A minibinder against ribosomal protein uL14

The starting design is a 72-residue minibinder that lays a helix and a strand against large ribosomal subunit protein uL14 from Thermoproteota. Binding here is judged from computed structures, and nothing has been measured.

Target sequence: MAKRGGPRTVGVPWRFHLTPGIFMNSLVNVADNSGAKVVKVIGVVGHYSKNVHRRIPGVSVGDMVVVSVQEGKPEMRKQILRAIVVRQRRPFRRPDGTWVAFEDNAVVIVTEEGQVKGTEVHGPVAMEAAQRWPQVASIATMII

Starting design: SDDDEEAERRRLRRFEEVRRRARREGRRLGLDPKKMEVVIILPDEDPDRAEFVQRVRQRDGKRWHRYEVTLR

The two are predicted to dock like this:
Amino acid sequence: MAKRGGPRTVGVPWRFHLTPGIFMNSLVNVADNSGAKVVKVIGVVGHYSKNVHRRIPGVSVGDMVVVSVQEGKPEMRKQILRAIVVRQRRPFRRPDGTWVAFEDNAVVIVTEEGQVKGTEVHGPVAMEAAQRWPQVASIATMII
Amino acid sequence: SDDDEEAERRRLRRFEEVRRRARREGRRLGLDPKKMEVVIILPDEDPDRAEFVQRVRQRDGKRWHRYEVTLR
């Protein structure tokens, strides 16, 4: 019973050749009340080897990404912001052997330091994101 | 490997089936489909079981209920 599907930080088969969770240029929902509603993923923070960016990137729950605001309050539109992935639709395996999938792909808006901009997250937050980012956990209503 | 690819396809098809059945079960329980959010949790030992959660806006203040669905 190998648990090799989990290490997203390095060498994850990331795109599962068929269906990575979130792609570059994908539109994802914003789950918080920061004012942004829909953002486009334009980069991944902290793991920008050229190899990662030239392949189908495996953006997954708990990653910090660079996004462009596509819909939201007028003052936020077109801004380039950082965000944390809190839900992903593509199933992922946990170390205890369970598989988890959410209904959508969603992020919360943060500063470059990881501080949340909103005060509340709508919907569940993946445990992986809440564990990595305590500020995200502080505004989560349900962590799964 | 080719075995891993087939397992992933089977898993993806199963998760889509589970989503459809979870939403159907929610309707049978009288849950509001617009307020329902499905989170699928499948343990390796019980591949026919799924869980889903629903946001419930009630005067009692509860916001989330977890339901367990057995699929056949």
């Amino acid at each position: 019973m190998a648990k090799r599907g989990g290490p997203r930080t390095v060498g994850v088969p990331w795109r599962f050749h068929l269906t990575p969770g979130i792609f570059m240029n994908s539109l994802v929902n914003v789950a918080d009340n920061s004012g942004a509603k829909v953002v486009k993923v334009i980069g991944v923070v902290g793991h920008y080897s050229k190899n990662v960016h030239r392949r189908i990137p495996g953006v997954s729950v708990g990653d910090m990404v660079v996004v462009s605001v596509q819909e939201g309050k007028p003052e936020m539109r077109k801004q380039i912001l950082r965000a944390i992935v809190v839900r992903q639709r593509r199933p992922f395996r946990r170390p205890d052997g369970t598989w988890v999938a959410f209904e959508d792909n969603a992020v919360v808006i943060v500063t470059e330091e990881g501080q949340v901009k909103g005060t509340e997250v709508h919907g569940p937050v993946a445990m992986e994101a809440a564990q990595r980012w305590p500020q995200v956990a502080s505004i989560a209503t349900m962590i799964i | 490997s080719d075995d891993d690819e087939e397992a992933e396809r089977r898993r993806l098809r199963r998760f889509e089936e589970v989503r459809r059945r979870a939403r159907r079960e929610g309707r049978r329980l009288g849950l509001d489909p617009k307020k329902m959010e499905v989170v699928i949790i499948l343990p390796d030992e019980d591949p026919d079981r799924a869980e889903f959660v629903q946001r419930v806006r009630q005067r009692d203040g509860k916001r989330w209920h977890r339901y367990e669905v057995t699929l056949r």

The binder's first strand pairs with a target strand, with backbone hydrogen bonds from I40 to target A101 and from L42 to target W99. Along the binder's helix, R11, L12 and F15 cover target P91, W99 and A101, while E16 and R23 form salt bridges with target R89 and E103, respectively. Binder V39 rests against target F102, P124 and I144, and binder W64 against target G123, P124 and M142. Each mutant is made from, and compared with, the best design so far, called the incumbent.

The first mutant, F15L with I40F, is predicted to bind worse. F15 had covered target P91, W99 and A101, and I40 had supplied strand pairing, but the mutant cannot be placed reliably. Leucine may underfill the patch, or phenylalanine may crowd the strand.

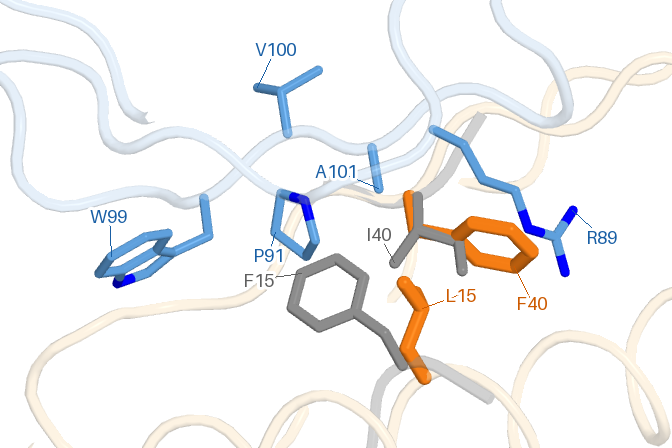
F15L and I40F near target P91, W99 and A101, with old side chains gray, new ones orange and target residues blue. Dashes in these pictures mark polar contacts in a single prediction; the text goes by what most predictions agree on, which may be fewer bonds.

R66F leaves predicted binding about the same. This third-strand position had no lasting contact, and the new ring reaches target M142 without evident benefit.

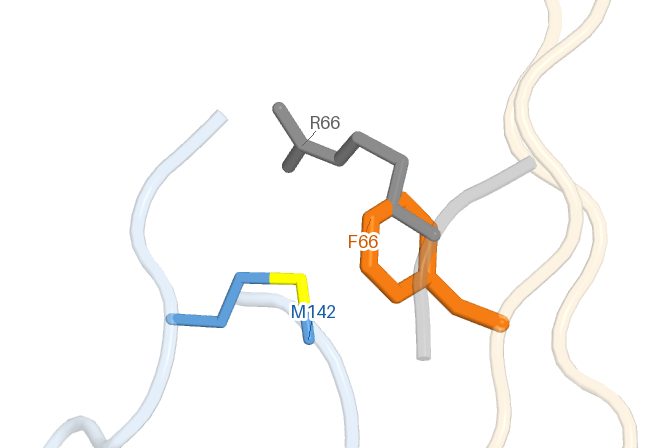
R66F near target M142, with the old binder laid onto the new pose.

With R11L and R19Q, the binder is predicted to bind worse. R11 had lain against target W99, and R19 had hydrogen-bonded to the backbone of target R89 and F102. The new placement is uncertain, but glutamine, shorter and uncharged, may be unable to span those backbone groups.

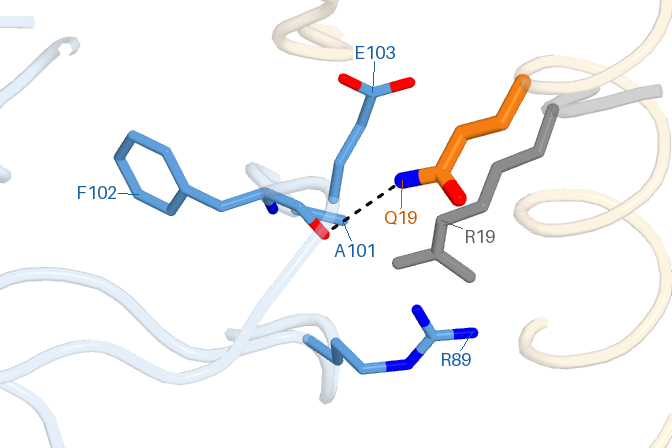
R19Q near target R89, F102 and E103.

The pair E37R and E68R is predicted to bind better and becomes the incumbent. On the binder's first strand, E37 only grazed target E103, G123 and P124, whereas R37 settles against P124. Removing an acid near target E103 plausibly helps as well. Position 68 makes no lasting contact with either side chain, though its share of the gain cannot be separated.

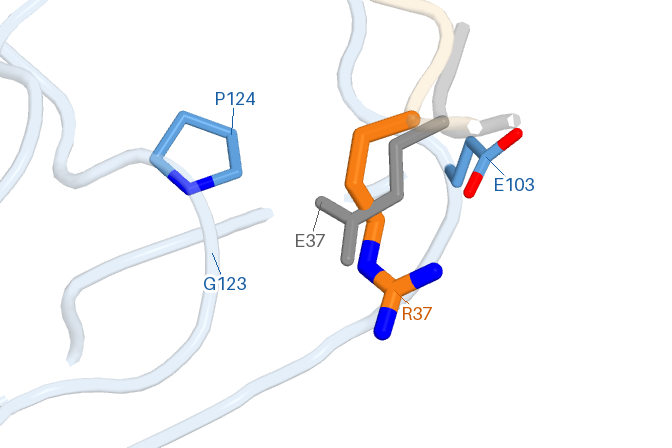
E37R near target E103, G123 and P124.

V38I makes no real difference to predicted binding. Where valine brushed target A101, F102 and E103, isoleucine makes a hydrogen bond to E103 involving the backbone. Binder R23, however, loses its salt bridge to E103 and approaches the like-charged target R89, so the changes may cancel.

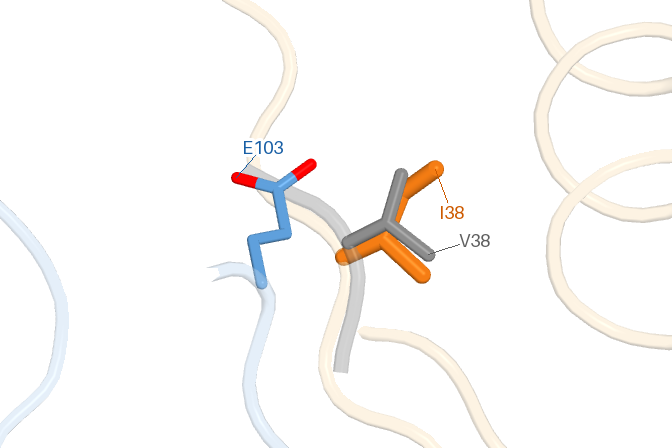
V38I beside target E103.

Combining R11L with I40L also leaves predicted binding level. L11 lies against target W99 as arginine did, and L40 keeps the backbone bond to target A101. Position 11 seems to need a hydrocarbon surface more than a charge, which points to R19Q as the likelier cause of the earlier loss.

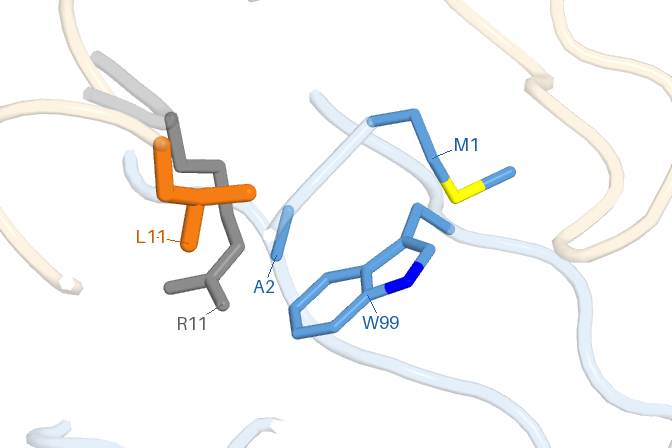
R11L near target W99, M1 and A2, with the old binder laid onto the new pose.

For R55Y, the predicted binding is essentially unchanged. Tyrosine brings a previously unengaged position on the second strand against target M142. As with R66F, an extra ring on this methionine is not enough.

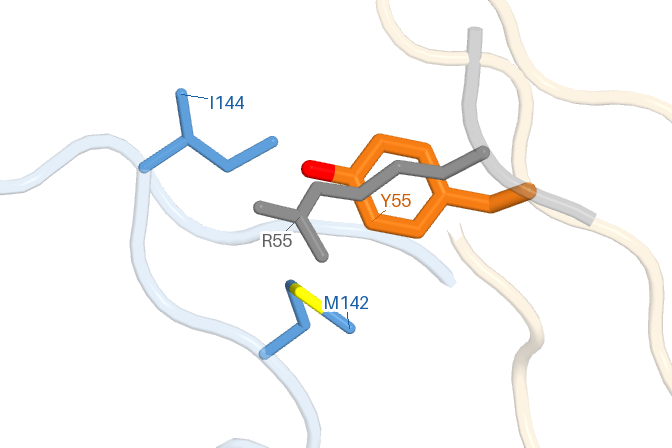
R55Y near target M142 and I144.

R19Q together with I40W is predicted to bind far worse. No dependable pose remains to show what becomes of R19's hydrogen bonds or the pairing of position 40 with target A101. Both mutations are suspects: each mutant carrying Q19 or an aromatic residue at 40 has lost ground, while leucine at 40 was tolerated.

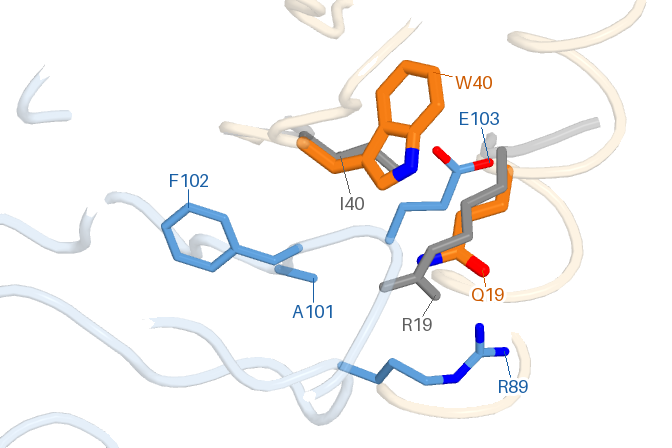
R19Q and I40W near target R89, A101, F102 and E103.

The mutant carrying R11I and I41R is predicted to bind worse. I11 keeps the contact with target W99 and adds P91. I41 had lightly touched target T98, W99, V100 and I144; R41 lies against V100 but brings its positive charge close to target R94. Repulsion in a largely nonpolar spot is the likelier explanation, although neither mutation is tested alone.

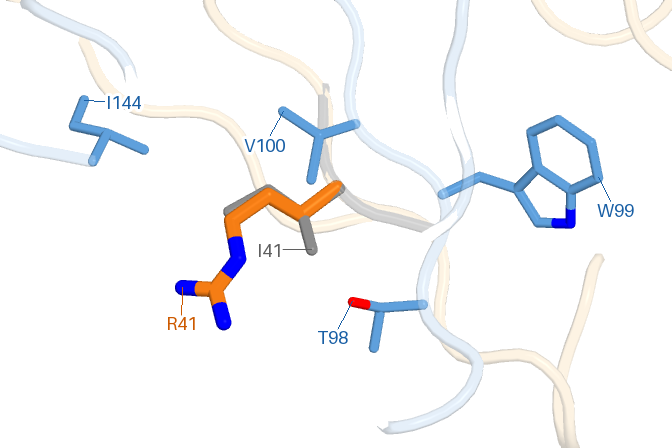
I41R near target T98, W99, V100 and I144.

L42M with D44F brings no appreciable change in predicted binding. M42 preserves the backbone bond to target W99, as expected of a bond that does not use the side chain. F44 stays against target G97, as aspartate did, and adds a backbone bond to it, but the longer pairing yields no net gain.

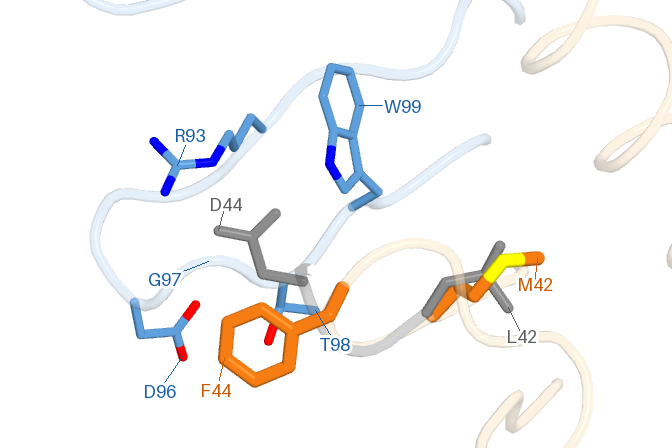
L42M and D44F near target G97, T98 and W99.

When D44F is paired with W64H, the binder is predicted to bind worse. F44 still touches target G97, now without the backbone bond. In the binder's loop, W64 had rested on target G123, and the smaller, more polar histidine holds no contact, although binder V53 gains one with target I144. Since D44F was tolerated before, losing the tryptophan is the more probable cause.

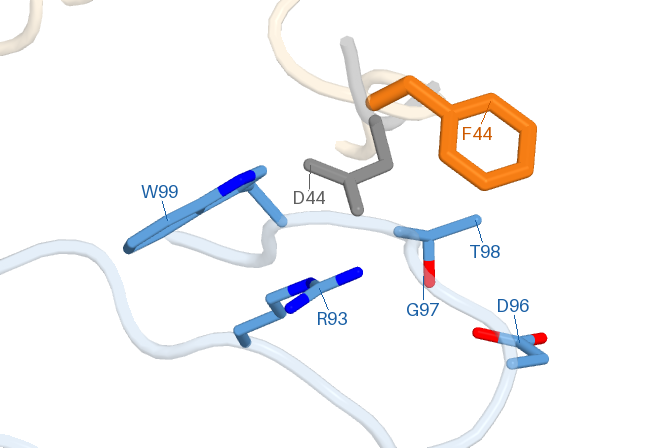
D44F near target D96, G97 and T98.

Q54F plus R59E is predicted to bind better, and this mutant takes over as the incumbent. Position 54, on the second strand, stays clear of the target, and E59 just brushes target H122 from a loop where arginine had no lasting contact. Elsewhere, binder L42 gains side-chain contact with target W99, and W64 with target P124. Binder D44 leaves target G97, and R23 gives up its salt bridge with target E103 and nears R89. The binder may be seated better, but the contacts do not clearly explain the gain or assign it to either mutation.

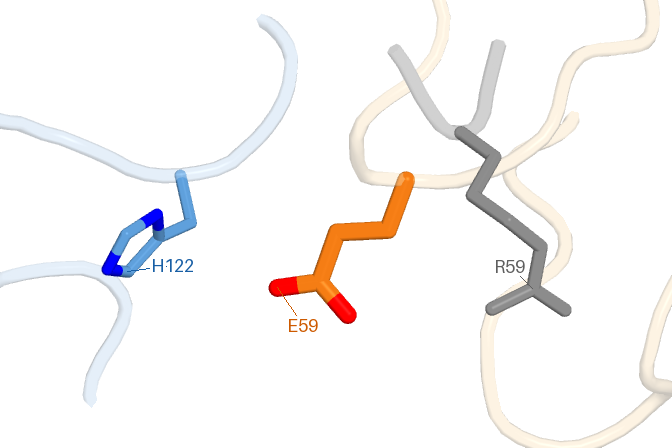
R59E near target H122, with the old binder laid onto the new pose.

R19H alone is predicted to bind worse. Histidine hydrogen-bonds to target E103 and lies against it, but gives up arginine's bonds to the backbone of target R89 and F102. Binder E16 also loses its salt bridge with R89. Binder R23 regains target E103 and R57 reaches target M142, without making up the difference. This single mutation suggests that arginine's reach and hydrogen bonding outweigh its closeness to the positive R89.

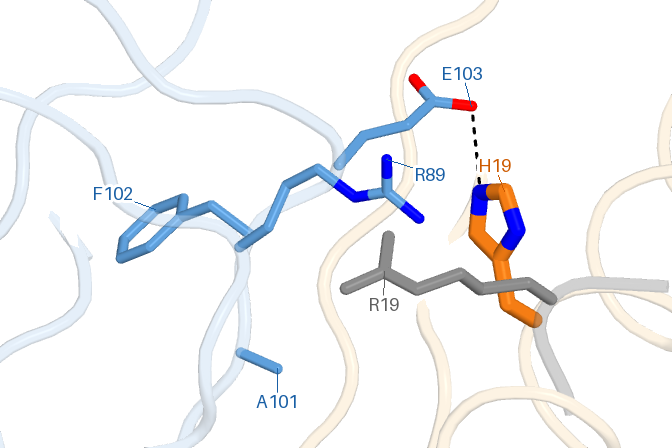
R19H near target R89, F102 and E103.

A mutant with D4G and F15W is predicted to bind worse. Position 4 is away from the target before and after, and W15 touches the same target P91, W99 and A101 as phenylalanine. The pose shifts, however, and binder L42 and W64 lose their side-chain contacts with target W99 and P124. New contacts from binder R23, D44 and E45 to target E103, G97 and W99, respectively, do not compensate. The larger ring may displace the binder, or glycine may loosen its helix.

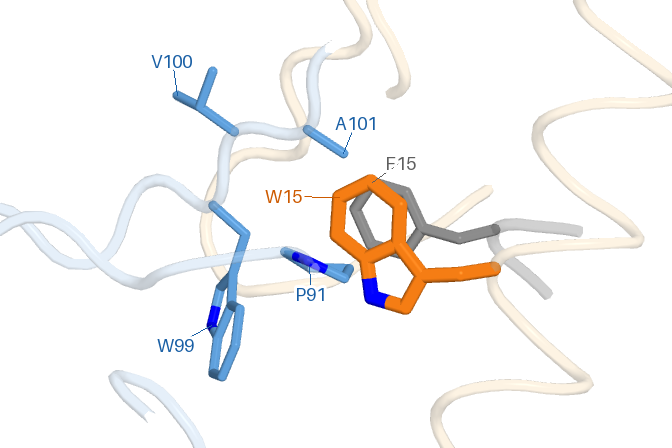
F15W near target P91, W99 and A101.

E8W and R55Q together are predicted to bind worse. On the helix, E8 had formed a salt bridge with target R90, which tryptophan trades for contact with target T19, R90 and W99. Position 55 moves from grazing target I144 to lying against G123. The pose shifts again, and L42's side chain leaves target W99, while binder D44, V53 and W64 gain contacts with target G97, I144 and G123, respectively. The lost charge pair and altered seating may both contribute.

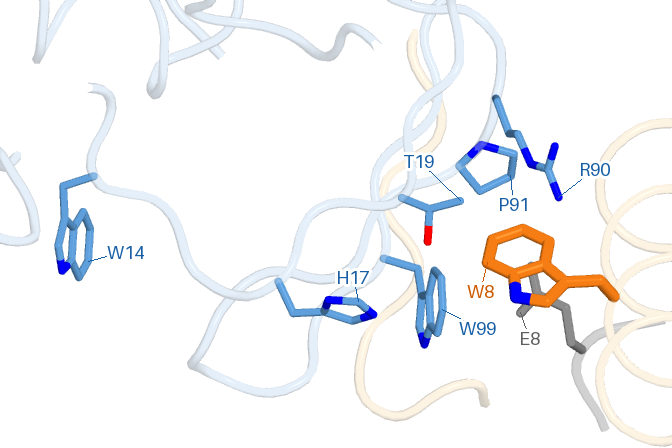
E8W near target T19, R90 and W99.

P43L is predicted to bind far better and becomes the incumbent. Proline had skimmed target G97 and T98, and leucine only skims T98, while binder R23 no longer sits near target R89. These small contact changes hardly explain so large a gain. Proline lacks a backbone NH and fits strands poorly, so replacing it may steady the pairing strand right beside L42.

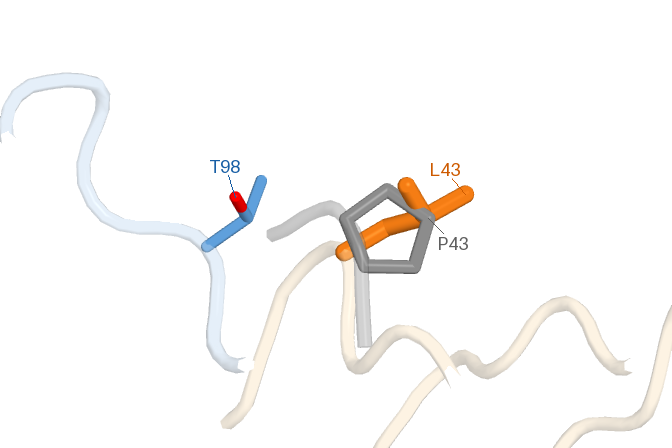
P43L beside target T98.

This mutant is the best design overall. It carries E37R, P43L, Q54F, R59E and E68R, has a confidently modelled interface, and is predicted to bind far better than the start. In its model, R37 forms a salt bridge with target E103, and V38 extends the backbone pairing to that same residue.

Final design: SDDDEEAERRRLRRFEEVRRRARREGRRLGLDPKKMRVVIILLDEDPDRAEFVFRVRQEDGKRWHRYRVTLR

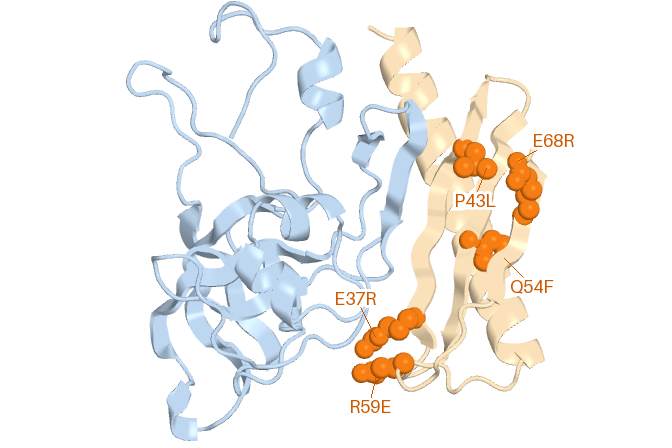
The final complex, with the target pale blue, the binder pale orange and side chains that differ from the start as orange spheres.

The predictions favor a binder strand that pairs with target W99, A101 and E103 through positions 42, 40 and 38. Aliphatic side chains suit that strand, with V39 against target F102, P124 and I144, and leucine in place of proline at 43. On the helix, they favor phenylalanine at 15, flanked by hydrocarbon surface at 11 and 12, over target P91 and W99. Arginine at 19 reaches the target backbone, and glutamates at 8 and 16 meet target R90 and R89. Arginine at 37 complements target E103, and tryptophan at 64 covers target P124, M142 and I144.

The clearest substitution to avoid is histidine at 19. Paired mutations also argue, less directly, against glutamine at 19, aromatics at 40, a positive charge at 41, resizing F15, and replacing E8 or W64. Extra aromatic contact with target M142 brings no predicted gain, whereas removing the proline from the pairing strand brings a large one.